Q: Which surface of the target does this antibody Fv cover? The target is large ribosomal subunit protein uL22 from unclassified Caldilineaceae.

Target sequence: MEVTAKMRFTGISARKARLVVNEVRGMHALEAVDMLRHMPQRAAGVLAGTITSALHNASENLGLDQDDMYIKAVYADQAPMRRWRRFAGRGRFKPWRRRSSHITVVLDEVDAADDWLEEGI

Starting design: VH: QVQLQQSGPEVVKPGASVKMSCKASGYTFTRYFMHWVRQKPGQGLDWIGYILVGKGNTDYDEKFKGKATLTSDTSTSTAYMELSSLRSEDTAVYYCARLYYPDSRRPIFAYWGQGTLVTVSS VL: DIVMTQSPDSLAVSLGERVTMNCKSSQSLAKGFLGVLRLAWYQQKPGQSPKLLIYWGSVLASGVPDRFSGSGSGTDFTLTISSVQAEDVAVYYCQQTLSGATFGGGTKLEIK

Predicted complex (target, then binder):
């Protein structure tokens, strides 16, 4: 059973967020949270929070065991840019852009028969 | 809570085989790989290999291929290691160990059995 | 094949002293842009099984006193005990967790 959580307008560019989300794709969800919580990057903290929300939804709303959850999908989308006008004196307009992203996490249950194997061990 | 209980010490002659056990409790046995590690007297730790106990997939360090055979019995939550063609240099304590997390790609050994001493003497 | 080398082979210190021991890997254990160190430390007291002390280079395992710390980068890693206690008499092993599992030769800690 899939469980989804999304964090909108993270304040992190999609490019920077993608570097972090790509590191945890396919991981055991509790392992990913533990790892991200010990990393200094701001995107790691945001992603850890998003996965934690999905794990909470899995256990509280669906009665699933958090230990059985893995990160089936995780991605960052570019958020719509916010534009505003700033008065810069003498009536001139200066556009101000701040890039942001939305982070989506999809968890799924690990089948007991599914392999955690990685080629090369 | 997680416990790995290994079988007792073995004294065998050169050329013999031995099969030791590691009984797991306190967790879902088929969720984790079982790893095995050797420690010769007064020496360090050598990784032997692992088994995915639910499916039976195995992998071995090169120096243990043909020496060690890993099996399991999911009905008893027990992993086994058989060592064949034993020699005096195979005298060691053999540990079973479970990972902290299920992912075998980055093995972190959080739980260890008490060890099985195998003594090979003539 | 990743070779792990520990130094010194043994050391003896007085109670309360700060102890540092070293581990080197034959290749970098820092993979990815997160910089996660694929290194663990184990403590083995006389007559006992190994006990996980530190994982990911610096993260203390549950129940490990905070006098233990790990640090390092790339190929050079350090385990530090800020104030050695009598119960810290053990052999300490580093282990790479990047590709399979390879242990260092160990550092024996004794109390003078």
């Amino acid at each position: 059973m899939e469980v989804t959580a999304k964090m909108r307008f993270t304040g992190i560019s999609a490019r920077k967020a993608r570097l972090v989300v790509n590191e945890v794709r396919g991981m055991h969800a509790l392992e990913a949270v533990d790892m991200l919580r010990h990393m200094p990057q701001r995107a790691a903290g945001v992603l850890a929070g998003t996965i934690t929300s999905a794990l909470h939804n899995a256990s509280e709303n669906l009665g699933l065991d958090q230990d059985d959850m893995y990160i089936k999908a995780v991605y960052a989308d570019q958020a719509p840019m916010r534009r505003w006008r700033r008065f810069a004196g003498r009536g001139r307009f200066k556009p101000w852009r701040r890039r942001s992203s939305h982070i989506t996490v999809v968890l799924d249950e690990v089948d007991a028969a599914d392999d955690w194997l990685e080629e090369g061990i | 809570q997680v416990q790995l209980q290994q079988s007792g010490p073995e004294v065998v002659k050169p050329g013999a085989s031995v099969k030791m056990s590691c009984k797991a409790s306190g967790y879902t046995f088929t969720r984790y790989f079982m790893h095995w590690v050797r420690q010769k007297p007064g020496q360090g730790l050598d990784w032997i290999g692992y088994i995915l106990v639910g499916k039976g997939n195995t992998d071995y360090d090169e120096k243990f291929k043909g020496k060690a055979t890993l099996t399991s019995d999911t009905s008893t939550s027990t992993a086994y290691m058989e060592l064949s063609s034993l020699r005096s240099e195979d005298t060691a304590v053999y540990y079973c160990a479970r990972l902290y997390y299920p992912d075998s790609r980055r093995p972190i050994f959080a739980y260890w059995g008490q060890g099985t001493l195998v003594t090979v003497s003539s | 094949d990743i070779v792990m080398t520990q130094s010194p082979d043994s050391l003896a210190v007085s109670l309360g002293e700060r102890v540092t021991m070293n581990c080197k890997s034959s290749q970098s254990l820092a993979k990815g842009f997160l910089g996660v160190l694929r290194l663990a430390w184990y403590q083995q007291k006389p007559g006992q099984s190994p006990k996980l002390l530190i994982y990911w280079g610096s993260v203390l395992a549950s129940g490990v006193p905070d006098r233990f710390s790990g640090s390092g980068s790339g190929t050079d890693f350090t385990l530090t005990i800020s104030s050695v206690q009598a119960e810290d008499v053990a052999v300490y092993y580093c282990q790479q967790t990047l590709s399979g599992a390879t242990f260092g030769g160990g550092t024996k800690l004794e109390i003078k």

A: It covers a largely helical surface where acidic side chains lie among hydrophobic patches, along with the C-terminal tail. All structures and effects here are computed predictions, not measurements, and real binding may differ. H: and L: mark the binder's heavy and light chains, each numbered sequentially, and unprefixed residues are the target's. Each mutant is built on and compared with the reference, the best design so far.

Q: Does H:Tyr101 to Arg favour or disfavour binding?

A: It is predicted to disfavour binding strongly. In CDR-H3, the tyrosine rests against target Glu31 and Asp34 and hydrogen-bonds to Asp34. Arginine yields no reliable pose, which suggests that a complementary charge cannot replace the ring.

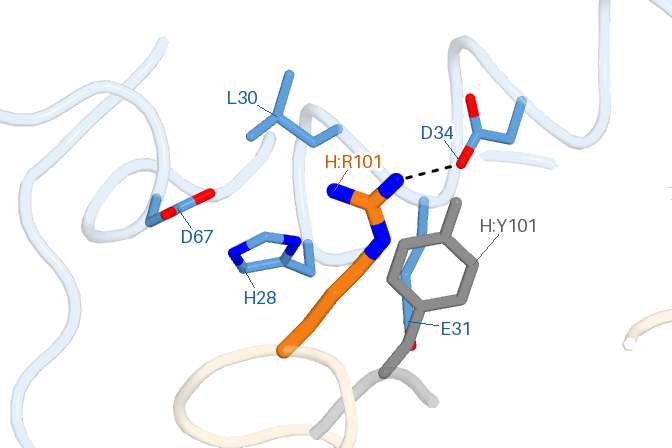
H:Tyr101 to Arg, with the old side chain gray, the new one orange, and target residues including Glu31 and Asp34 blue. Throughout, dashed lines are the polar contacts of just the one model drawn; the description keeps to bonds found in a majority of the models.

Q: Does the H:Pro102 to Val mutant hold on more tightly?

A: Seemingly not; its predicted grip loosens greatly. Proline lies against target His28 and Trp116, whereas the valine mutant cannot be placed with confidence. Proline's rigid backbone may help shape CDR-H3.

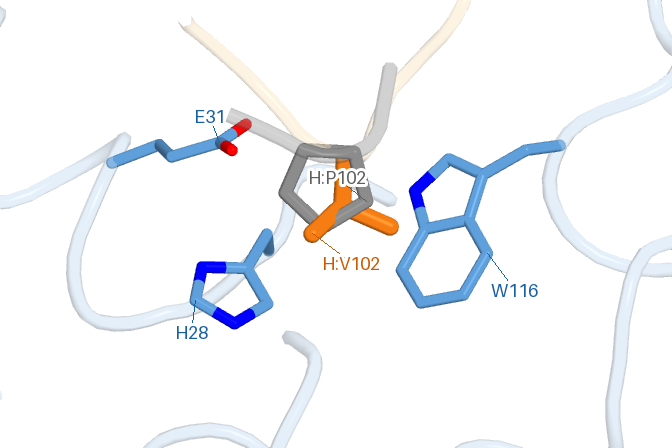
H:Pro102 to Val, near target His28, Glu31 and Trp116.

Q: Evaluate H:Tyr101 to Asn: better binder, worse binder, or equivalent?

A: A far worse binder, as modelled. The contacts with target Glu31 and Asp34 give way to an uncertain pose. Asparagine can hydrogen-bond, but probably lacks tyrosine's reach and packing surface.

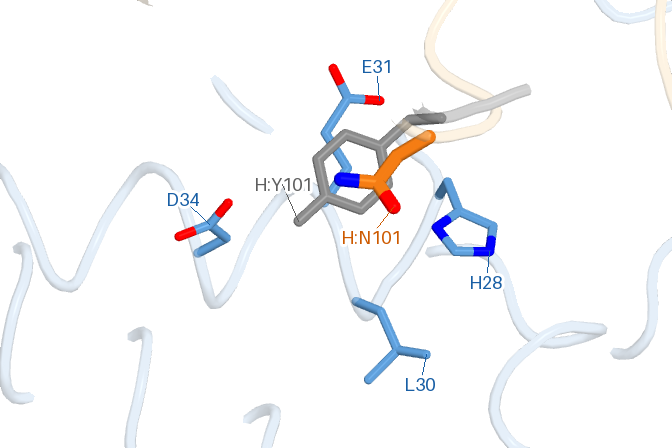
H:Tyr101 to Asn, overlaid on the reference pose by target Glu31 and Asp34.

Q: Can you tell me whether L:Leu34 to Phe improves or worsens binding?

A: Neither; it looks neutral in the prediction and is not kept. This CDR-L1 leucine contacts target Val20, Glu23, Met39 and Gln41. Phenylalanine adds Leu19, but neighbouring binder residues lose contacts with Glu23 and Met39, perhaps cancelling the gain.

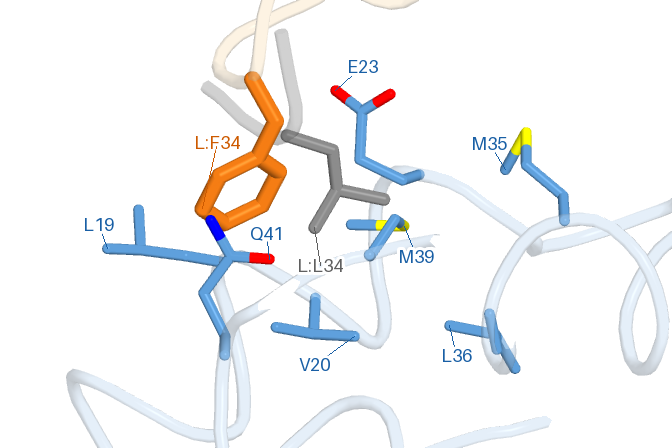
L:Leu34 to Phe, among target Leu19, Val20, Glu23, Met39 and Gln41.

Q: Would swapping the reference for the L:Phe33 to Leu mutant improve our hit?

A: No, a predicted setback. The ring in CDR-L1 covers target Leu19, Val20 and Glu23. Leucine only grazes Leu19 and Glu23, apparently a poorer fit in this pose.

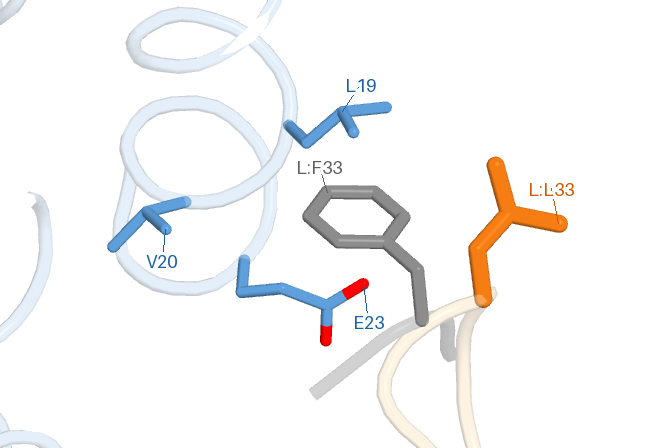
L:Phe33 to Leu, beside target Leu19, Val20 and Glu23.

Q: If we swap in H:Arg31 to Tyr, H:Phe33 to Pro and H:Pro102 to Met, does the binder hold on any differently?

A: Yes, it is expected to lose much of its hold. In the reference, H:Arg31 in CDR-H1 forms salt bridges with target Asp65 and Asp68, H:Phe33 meets Leu117, and H:Pro102 meets His28 and Trp116. The mutant has no dependable pose. Charge, packing and backbone freedom change together, so no single substitution can be blamed.

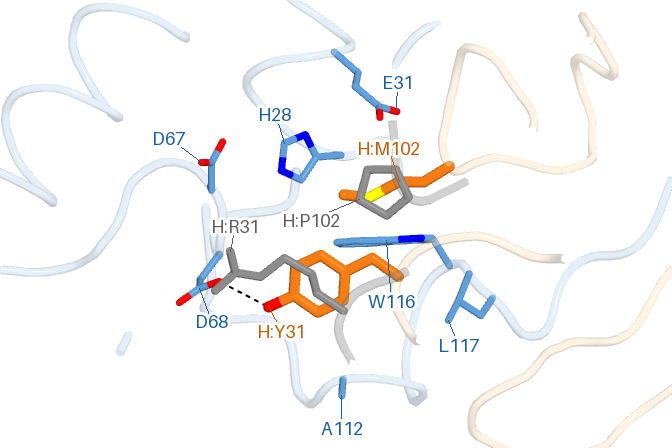
H:Arg31 to Tyr and H:Pro102 to Met, with target His28, Asp68 and Trp116.

Q: Does combining H:Leu52 to Tyr, H:Tyr101 to Phe and L:Leu34 to Arg favour or disfavour binding?

A: It heavily disfavours predicted binding. H:Leu52 in CDR-H2, which only brushes target Leu117, grows bulkier. H:Tyr101 loses the hydroxyl that can bond to Asp34, and a charge replaces L:Leu34 beside Val20 and Met39. No trustworthy pose emerges, and any of these could be responsible.

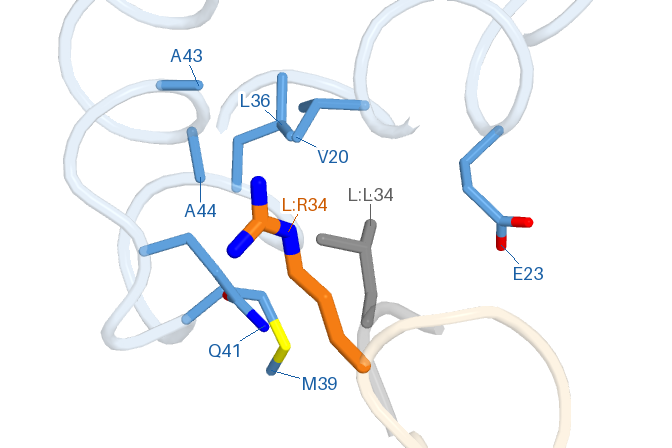
L:Leu34 to Arg, overlaid on the reference pose near target Val20, Glu23, Met39 and Gln41.

Q: Does the mutant with H:Phe29 to Lys, H:Arg106 to Ser and L:Phe33 to Gly hold on more tightly?

A: Seemingly yes, by the prediction, and it becomes the reference. H:Phe29 in CDR-H1 has no stable contact, while lysine lies against target Asp67 and forms a salt bridge with Asp68. H:Arg106 skims Met27 and its replacement skims Glu31. L:Gly33 gives up the ring's packing, leaving a faint touch on Glu23.

The pose also shifts, and H:Arg31 gains a salt bridge to Asp111. Better charge pairing is a plausible cause, but the substitutions' individual effects are unknown.

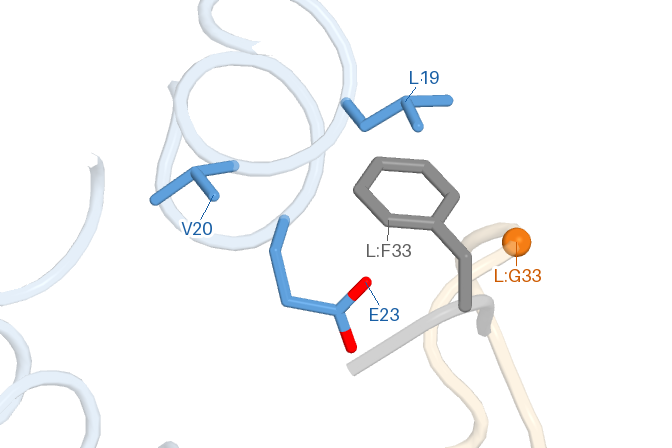
L:Phe33 to Gly, beside target Leu19, Val20 and Glu23.

Q: Is H:Tyr100 to Trp better, worse or equivalent?

A: A better binder, as computed, and the new reference. Either ring scarcely reaches target Asp34, so direct contact does not explain it. Tryptophan may reshape CDR-H3, since H:Pro102 now meets Asp67 and H:Ser104 meets His28, although some tail contacts disappear.

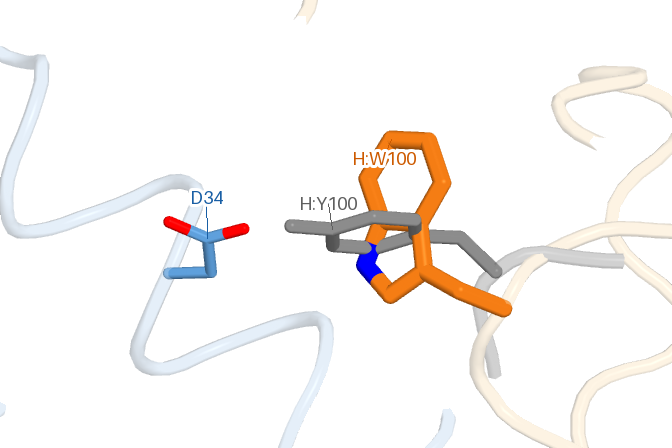
H:Tyr100 to Trp, with target Asp34.

Q: Do L:Lys31 to Glu, L:Arg38 to Gln and L:Ser99 to Leu together improve or worsen binding?

A: They worsen predicted binding sharply. L:Arg38 holds target Glu23 through a salt bridge and a hydrogen bond to its backbone, and leans on Met35; glutamine keeps none of this. L:Lys31 lightly touches Asn22, Glu23 and Arg25, and its replacement puts a negative charge near Glu23. Position L:99 in CDR-L3 grazes Ile121 either way. Poorer charge matching around Glu23 is a likely, though unisolated, cause.

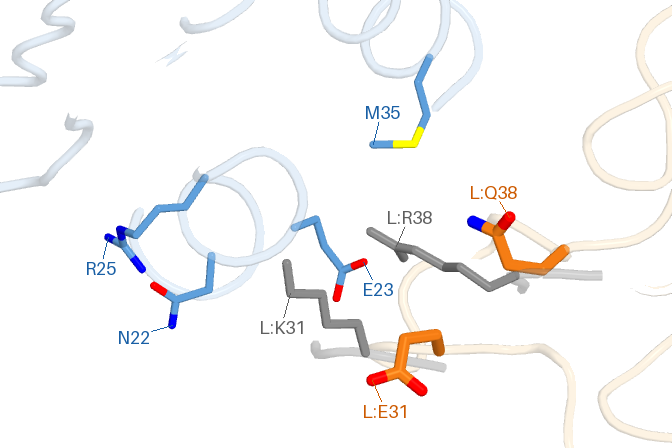
L:Arg38 to Gln and L:Lys31 to Glu, with target Asn22, Glu23, Arg25 and Met35.

Q: Would H:Asp59 to Leu improve our hit?

A: No, it is modelled as a setback. The CDR-H2 aspartate sits against target Gly120 and hydrogen-bonds to the backbone of Ile121. Leucine makes no lasting contact and may be ill suited to that polar backbone.

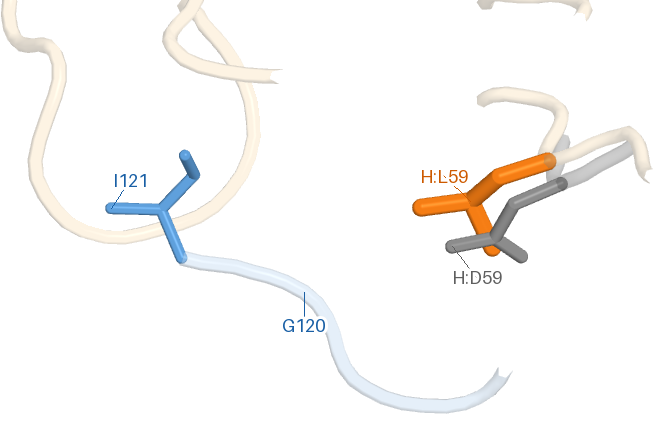
H:Asp59 to Leu, by target Gly120 and Ile121.

Q: With H:Asp59 to Gly instead, does the binder hold on any differently?

A: Not really; the expected hold is about the same, and aspartate stays. Glycine also loses the contacts with target Gly120 and Ile121, so their loss alone cannot explain the leucine result. Hydrophobic bulk there seems the likelier problem.

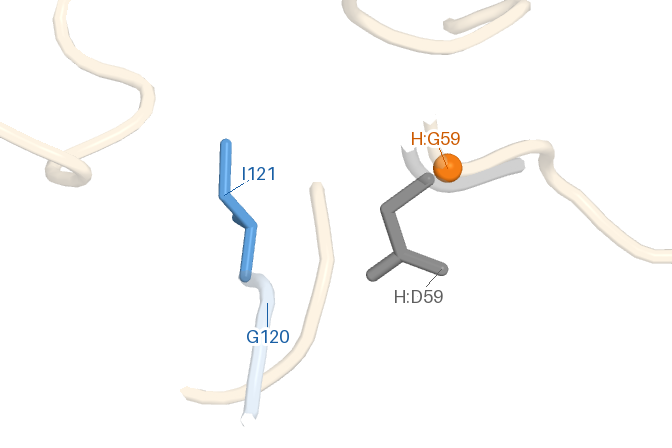
H:Asp59 to Gly, by target Gly120 and Ile121.

Q: Does H:Leu52 to Asn favour or disfavour binding?

A: It disfavours binding in the prediction. In the current reference, leucine nestles against target Leu117, a hydrophobic pairing that polar asparagine does not maintain. The pose moves, and H:Trp47 and H:Tyr50 lose Ile121, suggesting that this leucine helps seat the tail.

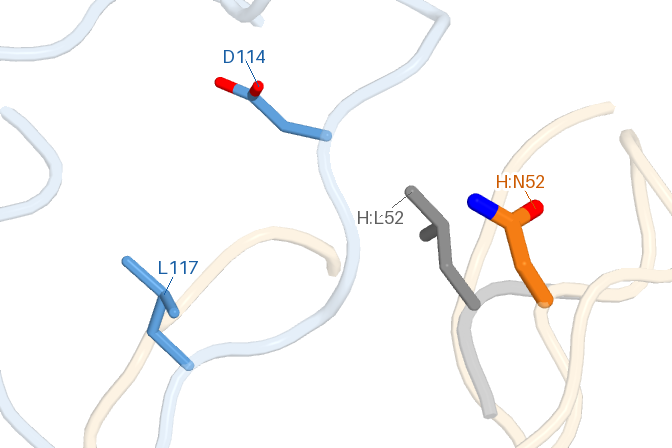
H:Leu52 to Asn, near target Asp114 and Leu117.

Q: Does the L:Leu34 to Gly mutant hold on more tightly?

A: Seemingly yes; its computed grip tightens, and it becomes the reference. Leucine's packing against target Leu19, Val20, Glu23, Met39 and Gln41 gives way to hydrogen bonds from the glycine backbone to Glu23 and Gln41. The L:Gly35 backbone also bonds to Glu23. Glycine probably lets the loop approach in a way that larger residues hinder.

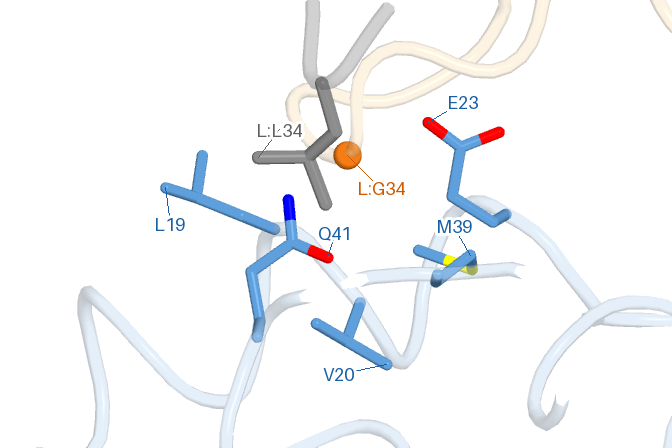
L:Leu34 to Gly, among target Leu19, Val20, Glu23, Met39 and Gln41.

Q: Evaluate H:Asp103 to Ser, H:Ser106 to Gln and L:Gly33 to Phe together: better, worse or equivalent?

A: A worse binder by prediction, so the reference stands. H:Asp103 sits near the like charges of target Asp67 and Asp68, whereas serine hydrogen-bonds to both. H:Gln106 trades a hydrogen bond to Glu31 for packing. L:Phe33 turns glancing contacts into packing on Leu19 and a backbone bond to Glu23, while L:Gly35 loses its own bond there. Several changes look helpful, so the contacts do not readily explain the outcome.

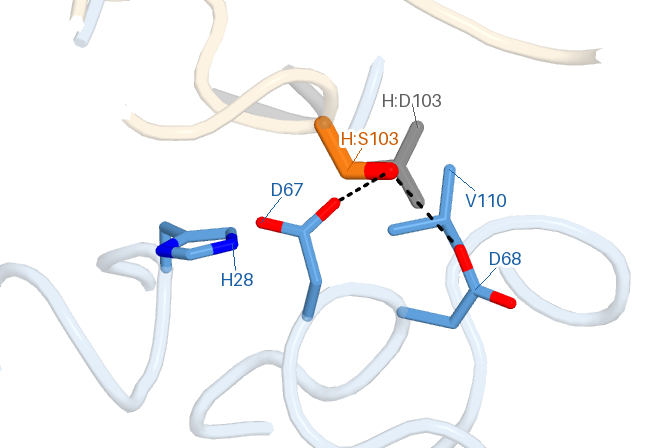
H:Asp103 to Ser, with target His28, Asp67, Asp68 and Val110.

Q: Which design is best overall?

A: The one carrying H:Phe29 to Lys, H:Tyr100 to Trp, H:Arg106 to Ser, L:Phe33 to Gly and L:Leu34 to Gly. It is predicted to bind far better than the start, with a confidently modelled interface.

Its sequence: VH: QVQLQQSGPEVVKPGASVKMSCKASGYTKTRYFMHWVRQKPGQGLDWIGYILVGKGNTDYDEKFKGKATLTSDTSTSTAYMELSSLRSEDTAVYYCARLWYPDSRSPIFAYWGQGTLVTVSS VL: DIVMTQSPDSLAVSLGERVTMNCKSSQSLAKGGGGVLRLAWYQQKPGQSPKLLIYWGSVLASGVPDRFSGSGSGTDFTLTISSVQAEDVAVYYCQQTLSGATFGGGTKLEIK

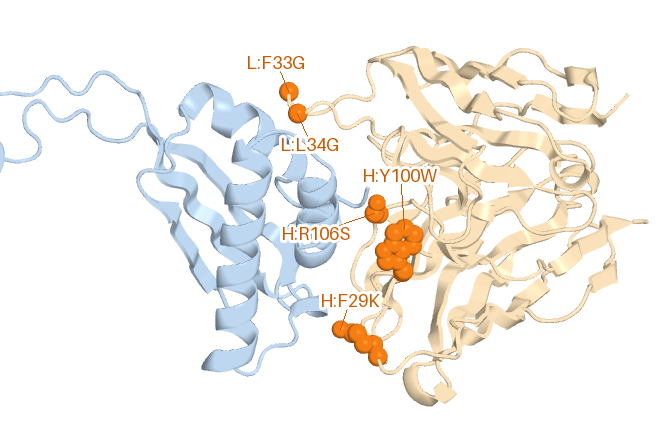
The final complex, with the target pale blue, the binder pale orange, and side chains that differ from the start as orange spheres.

Q: What does this target want from a binder?

A: The predictions favour positive side chains facing its acids: H:Lys29 and H:Arg31 at the Asp65, Asp68 and Asp111 cluster, and L:Arg38 at Glu23, though these positions change only in combinations. In CDR-H3 they favour tyrosine at H:101 to pack and bond to Asp34, proline at H:102, and tryptophan at H:100, whose benefit seems indirect. The tail suits hydrophobic partners, notably H:Leu52 against Leu117, while Glu23 and Gln41 suit backbone hydrogen bonds from a glycine-rich CDR-L1.

The predictions argue against replacing H:Tyr101 or H:Pro102, putting leucine at H:59 or asparagine at H:52, and assuming that a bigger side chain or an added contact means tighter predicted binding.